Q: What chemical problem does this site on the Mrr N-terminal domain-containing protein from Maridesulfovibrio ferrireducens pose?

A: It is a largely helical surface that mixes aromatic and aliphatic side chains with lysines and histidines. A binder has to cover the greasy parts while accommodating the charged and polar groups among them.

Q: The target sequence is: MINTPKFYDLMTPVLRVLESLGGSANILEITEHIVNHLYLTEKAAKYLNNPGRTHQTKLECRIYHANKYLCCYGVLEEIEPDIWGLTDKYEPGMIVTHDHIIKAAMEKLTA

The starting design, an 85-residue minibinder, is: MTLEEKKKELSEEAVKRALEKFEELLAEAGGKPSEKEKREILKELEKYILAFFIVPGHGGLGDEPELVNRVVEKVSRIAQKVMNQ

Backbone model:
Amino acid sequence: MINTPKFYDLMTPVLRVLESLGGSANILEITEHIVNHLYLTEKAAKYLNNPGRTHQTKLECRIYHANKYLCCYGVLEEIEPDIWGLTDKYEPGMIVTHDHIIKAAMEKLTA
Amino acid sequence: MTLEEKKKELSEEAVKRALEKFEELLAEAGGKPSEKEKREILKELEKYILAFFIVPGHGGLGDEPELVNRVVEKVSRIAQKVMNQ
């Protein structure tokens, strides 16, 4: 069984990768660097999300999903189509956890 | 209740709540949003839907990208039709 990281285990790695890439990158660049950052196997990195219907890997899909939640949290933005950049709310070394996302979501739904 | 029944119920609730939020956002723009305001409304709706699926009690469905995306696409399509009339 191929164990692809969950979106909440990818959020902080995305931020670190973007920081190292100068603050912005497209999904392919982020994904490639995530593979190296987390020491993922080639098999895990190439595992397809929906074989026969898409070329998207499961990892790429989950990174995209992590990016969406990071945008919701405010530390990431899609500056242009498929250009993901750190916002001025990002602080070097920042950690974003599953609990941080849940807390922000609860505040958003009650506001 | 099965997992699939739970997904359906939560997806329907998410759509309902997001469309209620859409009505609020549209009213704040005076009912005739500029092209910039339309884009901002769609982004805000997506954030609202993401928040809905991740809160406790929603079965961890926030980790179901395809489910969440289907709801976002449906709500966005409806909102775009309304705003572009």

How do they meet?

A: The binder's second helix lies against target Lys68, Tyr69 and Cys72 and the stretch from His98 to Leu109. The following loop and third helix reach target Lys6, Phe7 and His65. Every structure and binding effect here is a computed estimate, with nothing measured. Each trial mutates the reference, meaning the best binder so far.

Q: Do p.Glu44His, p.Leu50Val and p.Ala51Ser together cost us any predicted binding?

A: Yes, a great deal, and the model cannot place the binder reliably. In the reference, Glu44 pairs with target Lys108, Leu50 rests on target Lys68, Tyr69 and Cys72, and Ala51 meets target Ala105 and Leu109. Removing a charge, shortening a hydrophobe and adding a hydroxyl could each contribute.

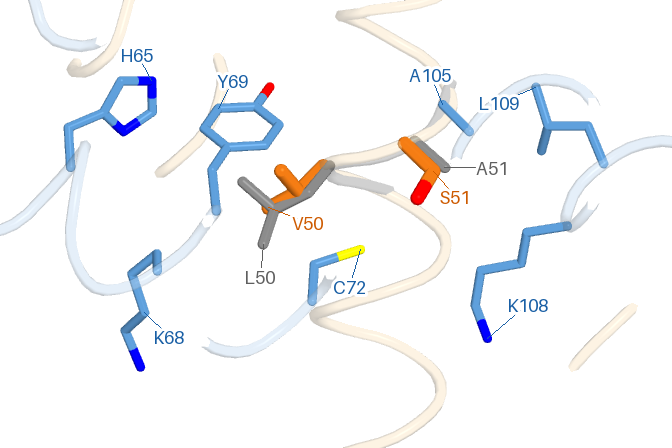
p.Leu50Val and p.Ala51Ser overlaid on the reference near target Tyr69, Cys72 and Leu109, with old side chains gray, new ones orange and target residues blue. The close-ups each come from a single predicted structure, whose polar contacts are dashed; the description keeps to bonds found in a majority of the models.

Q: Is the p.Glu46Leu variant predicted to bind less well than the reference?

A: Yes, far weaker binding is predicted, with no dependable docking. Glu46 both lies against target Lys68 and forms a salt bridge with it. Leucine cannot answer the lysine's charge, which suggests that the pairing matters.

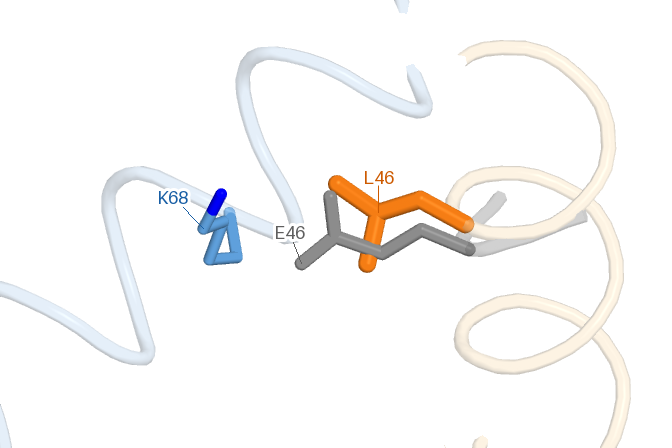
p.Glu46Leu overlaid on the reference beside target Lys68.

Q: How would predicted binding shift if the binder took on p.Lys47Phe and p.Lys74Glu?

A: It would probably strengthen, and both mutations enter the reference. Lys47 touches only target Cys72, whereas Phe47 covers target Cys71, Cys72 and Lys108. A ring plausibly suits the cysteines and the lysine's hydrocarbon stem. Position 74, in the third helix, has no stable contact either way, but its share cannot be separated.

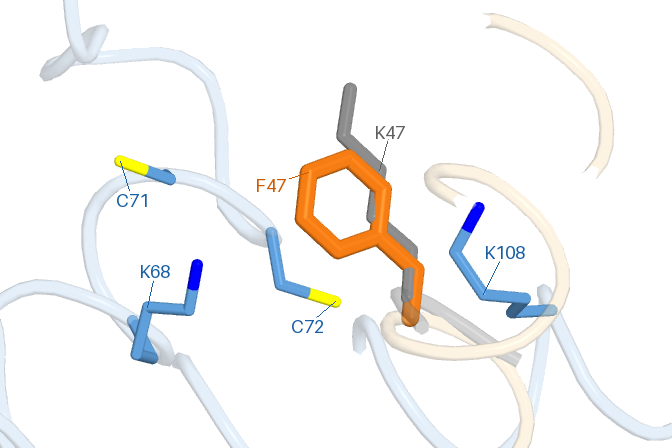
p.Lys47Phe among target Cys71, Cys72 and Lys108.

Q: Is there a predicted cost to p.Phe47Tyr, p.Ala51Gly and p.Phe52Glu?

A: Yes, a heavy one, and no trustworthy complex emerges. Tyrosine adds a hydroxyl to the ring by the target's cysteines, glycine removes the methyl facing target Ala105, Lys108 and Leu109, and glutamate replaces a ring that grazes Leu109. Together they may leave this helix less stable and too polar.

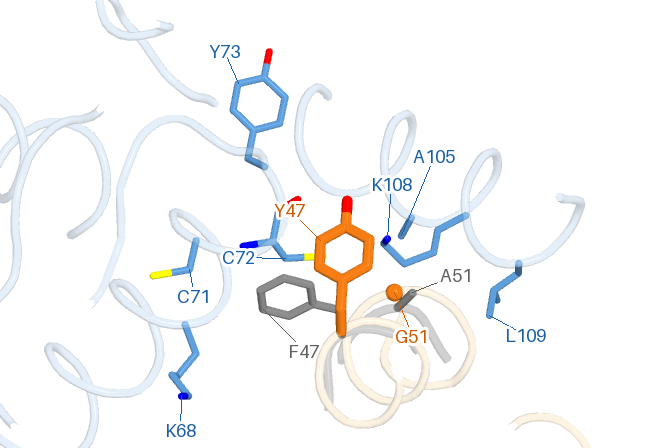
p.Phe47Tyr and p.Ala51Gly overlaid on the reference near target Cys71, Cys72 and Ala105.

Q: Would the p.His58Asn variant be expected to bind less well?

A: No, comparable binding is expected, and the reference stays. Neither side chain at this loop position holds a lasting contact with the target.

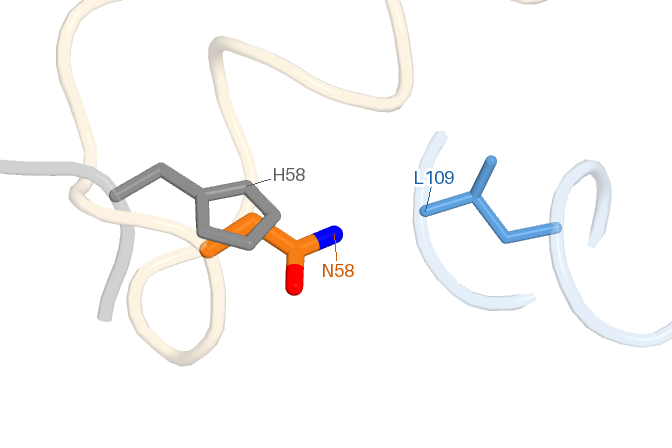
p.His58Asn near target Leu109.

Q: Where would p.Ala51Val, p.Phe52Ile and p.Asp63Trp take predicted binding?

A: It would likely weaken sharply, leaving the binder's placement uncertain. Two beta-branched residues, which favor helices less, enter beside target Leu109. In the loop, tryptophan replaces an aspartate that pairs with target Lys6 and touches target Phe7. No single mutation can be blamed.

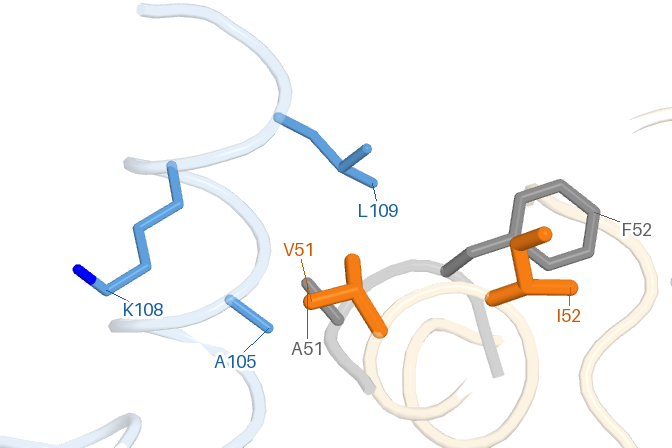
p.Ala51Val and p.Phe52Ile near target Ala105, Lys108 and Leu109.

Q: Does p.Glu66Arg cost anything?

A: No, predicted binding holds, though the mutation is not kept. Glu66, in the third helix, hydrogen-bonds to target Asn49, and arginine bonds to that residue's backbone. Either charge apparently serves.

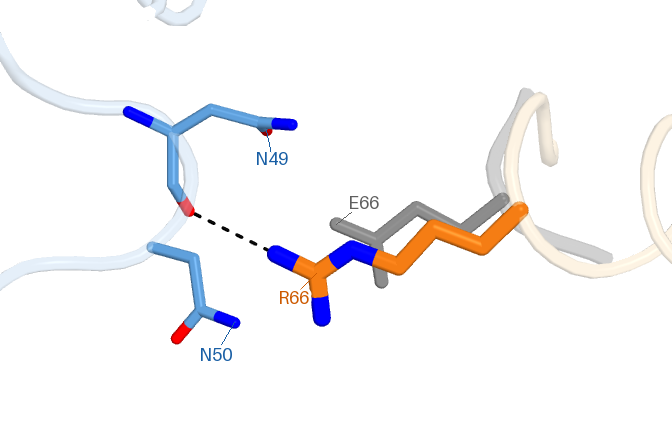
p.Glu66Arg beside target Asn49 and Asn50.

Q: Is weaker binding predicted with p.Tyr48Phe and p.Phe53Val?

A: Yes, the predicted drop is large, and the model settles on no convincing arrangement. In the reference, Tyr48 leans on target Leu109, while Phe53 only brushes target Tyr69. Those contacts hardly explain so large a loss; the lost hydroxyl or ring may support the binder's own fold.

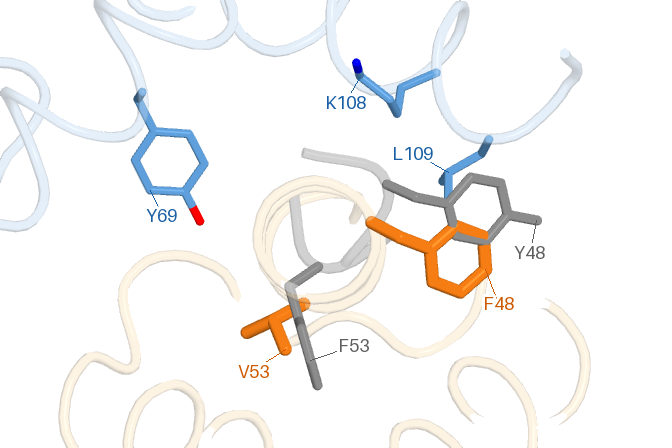
p.Tyr48Phe and p.Phe53Val near target Tyr69 and Leu109.

Q: How would modelled binding respond to p.Gly62Met and p.Pro65Leu?

A: It would likely weaken. The backbone hydrogen bond from loop residue Gly62 to target His65 disappears. Leu65 still meets that histidine but trades target Cys61 for Arg62, while binder Asp63 leaves target Phe7 and binder Val68 leaves His65. Glycine and proline may shape the turn into the third helix.

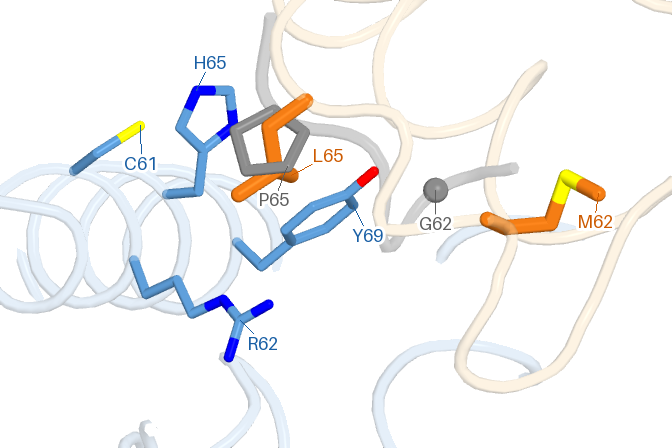
p.Gly62Met and p.Pro65Leu near target Cys61, Arg62 and His65.

Q: Do p.Glu40Arg, p.Ala51Ile and p.Val68Ile cost us predicted binding?

A: Yes, binding is lost in the model. Position 40 stays out of contact and Ile68 keeps target His65, but Ile51 loses target Lys108. Binder Glu44 also loses its bridge to Lys108, Glu46 its packing on target Lys68, and Phe47 its contact with target Cys71. New links, binder Lys43 to target Glu78 and binder Glu46 to target Tyr64, apparently do not compensate for what may be a nudged helix.

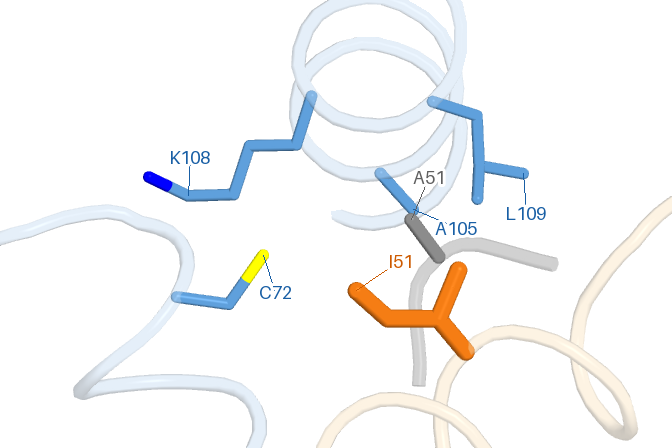
p.Ala51Ile among target Ala105, Lys108 and Leu109.

Q: Would a variant with p.Glu44Arg, p.Ile54Glu and p.Asp63Asn be expected to bind less well?

A: Yes, far weaker binding is predicted, in a different orientation, with all three new residues disengaged. The salt bridges to target Lys108 and Lys6 go. Ile54 sits among target Phe7, Tyr69, His98 and Ile101, a mostly nonpolar pocket where a carboxylate would presumably be costly to bury.

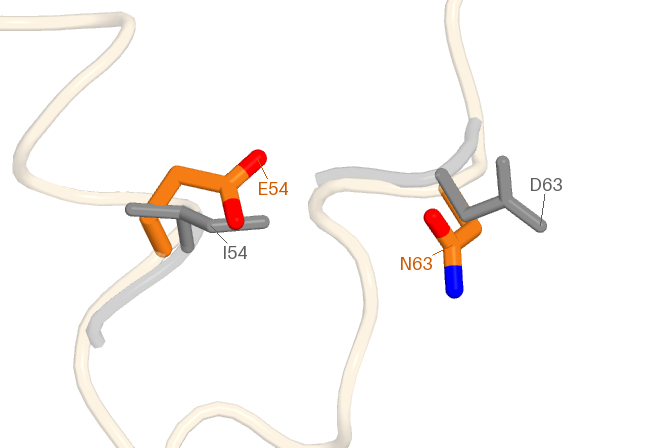
p.Ile54Glu and p.Asp63Asn with the reference overlaid on the variant, and no target residue near enough to draw.

Q: How would computed binding shift with p.Glu24Lys?

A: It would probably strengthen, so this becomes the reference. Position 24, in the first helix, has no steady target contact before or after. Elsewhere, binder Ile54 gains target Ile102, and binder Glu44 loses its bridge to target Lys108. The effect looks indirect, and the contacts leave its cause unclear.

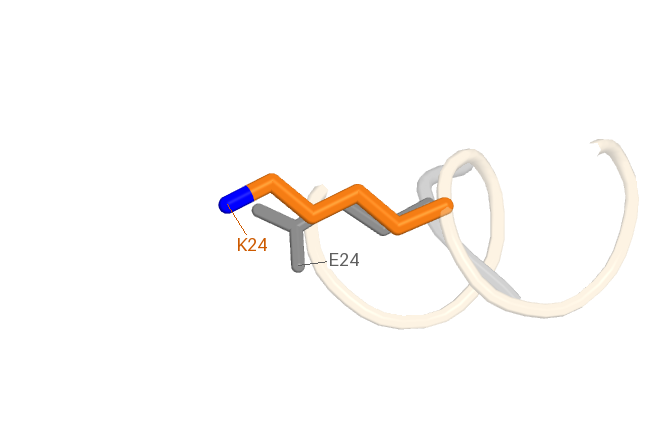
p.Glu24Lys, with no target residue near enough to draw.

Q: Does p.Phe52Ser carry a predicted cost?

A: Yes, a large one. Both residues merely skim target Leu109. Binder Pro56 loses target Ile102, although binder Glu44 regains target Lys108 and binder Glu66 settles against target Asn49. These small shifts explain little, so the ring may be bracing the binder itself.

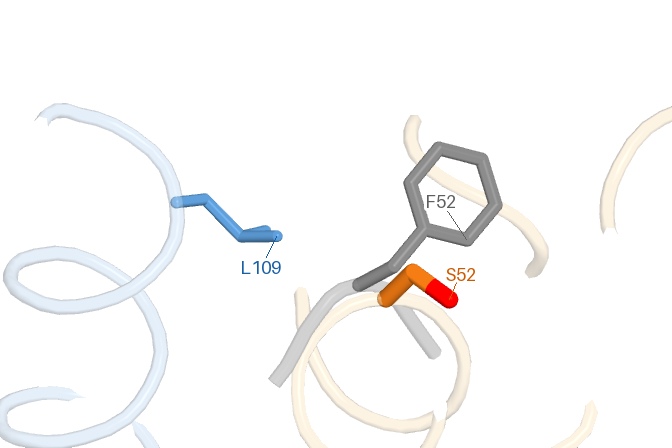
p.Phe52Ser near target Leu109.

Q: Is a variant with p.Thr2Ser, p.Ile54Val and p.His58Asn predicted to bind less well?

A: No, better binding is predicted, and all three join the reference. Val54 keeps target Phe7, Tyr69, Ile101 and Ile102 while letting go of His98. Asn58 now grazes target Leu109, and position 2 stays out of contact. The smaller hydrophobe may fit more comfortably, since p.His58Asn alone is neutral in its earlier trial, but nothing isolates the valine.

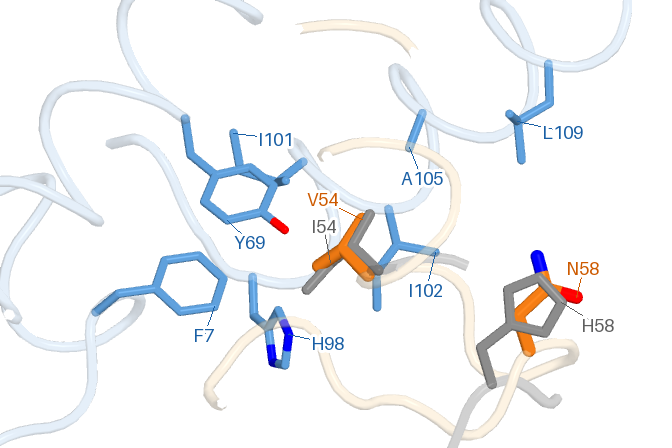
p.Ile54Val and p.His58Asn near target Phe7, Tyr69, Ile101, Ile102 and Leu109.

Q: What would p.Val54Tyr, p.Val55Arg and p.Asn58Trp do to predicted binding?

A: It would likely weaken greatly. Tyr54 keeps the pocket contacts and adds a hydrogen bond to target His98. However, Arg55 retains only Leu109 of the target patch that valine covers, losing Ala105 and Met106. Trp58 makes no lasting contact, and binder Phe47 loses target Lys108. Lost nonpolar coverage may outweigh the new bond.

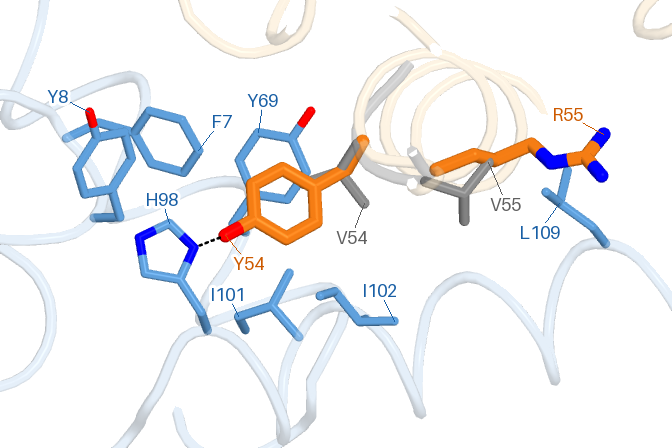
p.Val54Tyr and p.Val55Arg near target Phe7, Tyr69, His98 and Leu109.

Q: Do p.Arg17Ile and p.Phe53Gly cost us anything?

A: Yes, predicted binding falls steeply. Position 17, in the first helix, loses a faint touch on target Leu109, and position 53 stays marginal to target Tyr69. Farther along, binder Asp63 loses both target Lys6 and Phe7. Glycine may loosen the helix end that positions this loop, though the other mutation could contribute.

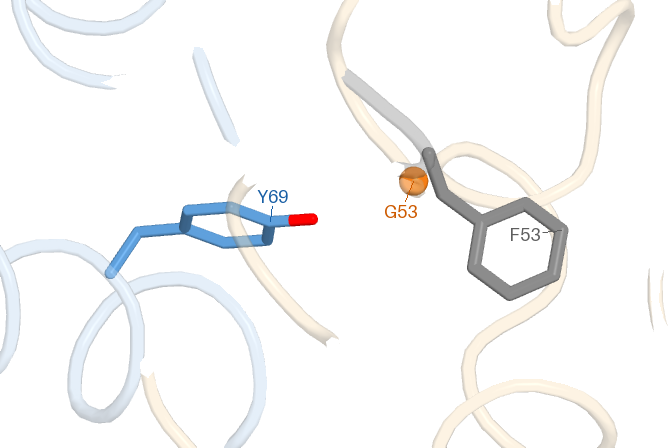
p.Phe53Gly near target Tyr69.

Q: Is p.Asp63Lys expected to bind less well than the reference?

A: Yes, weaker binding is predicted. Aspartate lies against target Lys6 and Phe7 and forms a salt bridge with the former, whereas lysine only brushes target Tyr8. The like charges presumably keep apart.

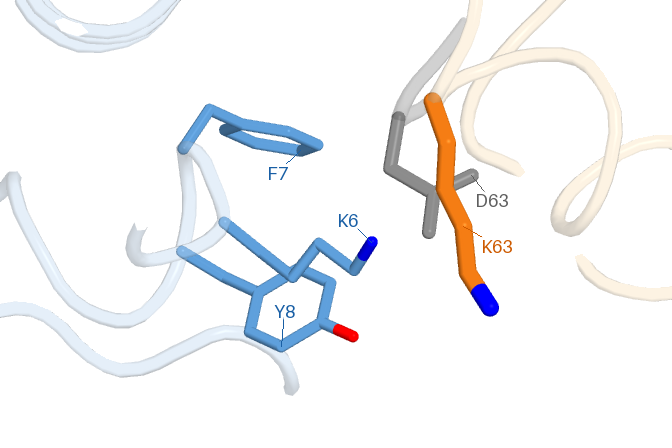
p.Asp63Lys near target Lys6, Phe7 and Tyr8.

Q: How would modelled binding shift if the binder took on p.Leu50Lys?

A: It would likely weaken drastically, with no credible bound arrangement. Leu50 nestles against target Lys68 and Tyr69, and its backbone hydrogen-bonds to the tyrosine. Lysine would put a positive charge into that snug spot, beside another one.

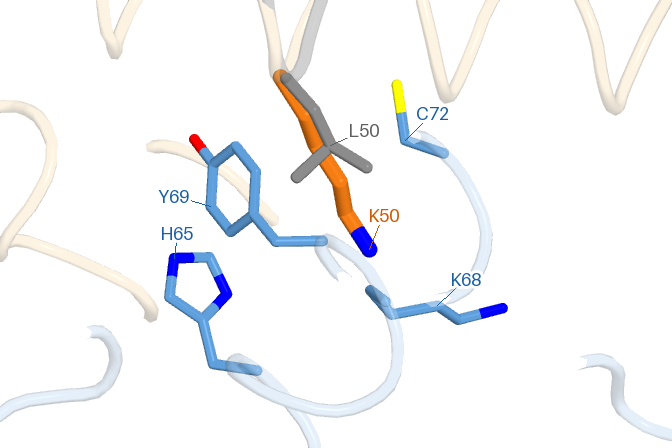
p.Leu50Lys overlaid on the reference near target Lys68, Tyr69 and Cys72.

Q: Do p.Ala51Tyr and p.Asp63Val cost us predicted binding?

A: Yes, binding is lost in the model. Tyr51 gives up target Leu109 but reaches Ala104 and Cys72, hydrogen-bonding to the cysteine's backbone, and binder Leu50 also gains Cys72. Meanwhile binder Glu46 stops packing on target Lys68, and binder Phe47 leaves target Lys108. Val63 touches target Phe7 and Tyr8 but forfeits the bridge to Lys6. The added contacts seem not to repay these losses.

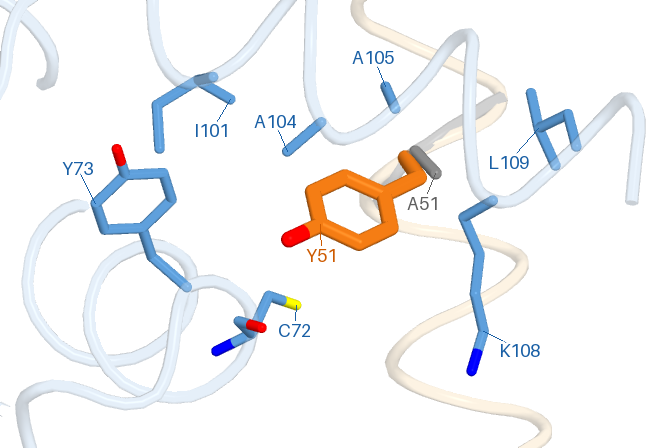
p.Ala51Tyr among target Cys72, Ala104, Ala105 and Lys108.

Q: Which design comes out best?

A: It carries p.Thr2Ser, p.Glu24Lys, p.Lys47Phe, p.Ile54Val, p.His58Asn and p.Lys74Glu. It is predicted to bind far better than the start, through a confidently modelled interface.

Its sequence is: MSLEEKKKELSEEAVKRALEKFEKLLAEAGGKPSEKEKREILKELEFYILAFFVVPGNGGLGDEPELVNRVVEEVSRIAQKVMNQ

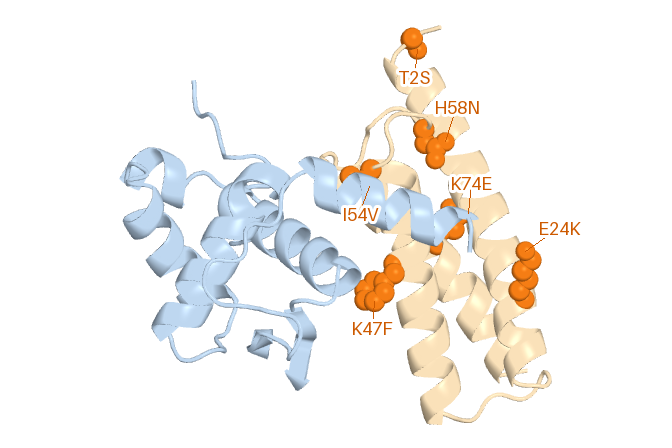
The whole final complex, with the target pale blue, the binder pale orange and side chains that differ from the start as orange spheres.

Q: What does this target want from a binder?

A: The predictions favor a nonpolar face on the binder. Phe47 covers target Cys71, Cys72 and Lys108, Leu50 meets target Lys68 and Tyr69, and a compact Val54 sits among target Phe7, Tyr69, Ile101 and Ile102. Binder Tyr48, Ala51, Val55 and Pro56 cover the target helix from Ile102 to Leu109. Every replacement of Ala51 fares worse, though always alongside other mutations.

Around that face, they favor acids at binder positions 46 and 63, opposite target Lys68 and Lys6, while the bridge from binder Glu44 appears dispensable. Binder Gly62 and Pro65 suit the turn against target His65, and position 66 accepts glutamate or arginine.

They argue against charge at binder position 50 and, less directly, at 54 and 55. They also discourage shrinking binder Phe52 and probably Phe53, rings that seem to matter despite scarcely reaching the target.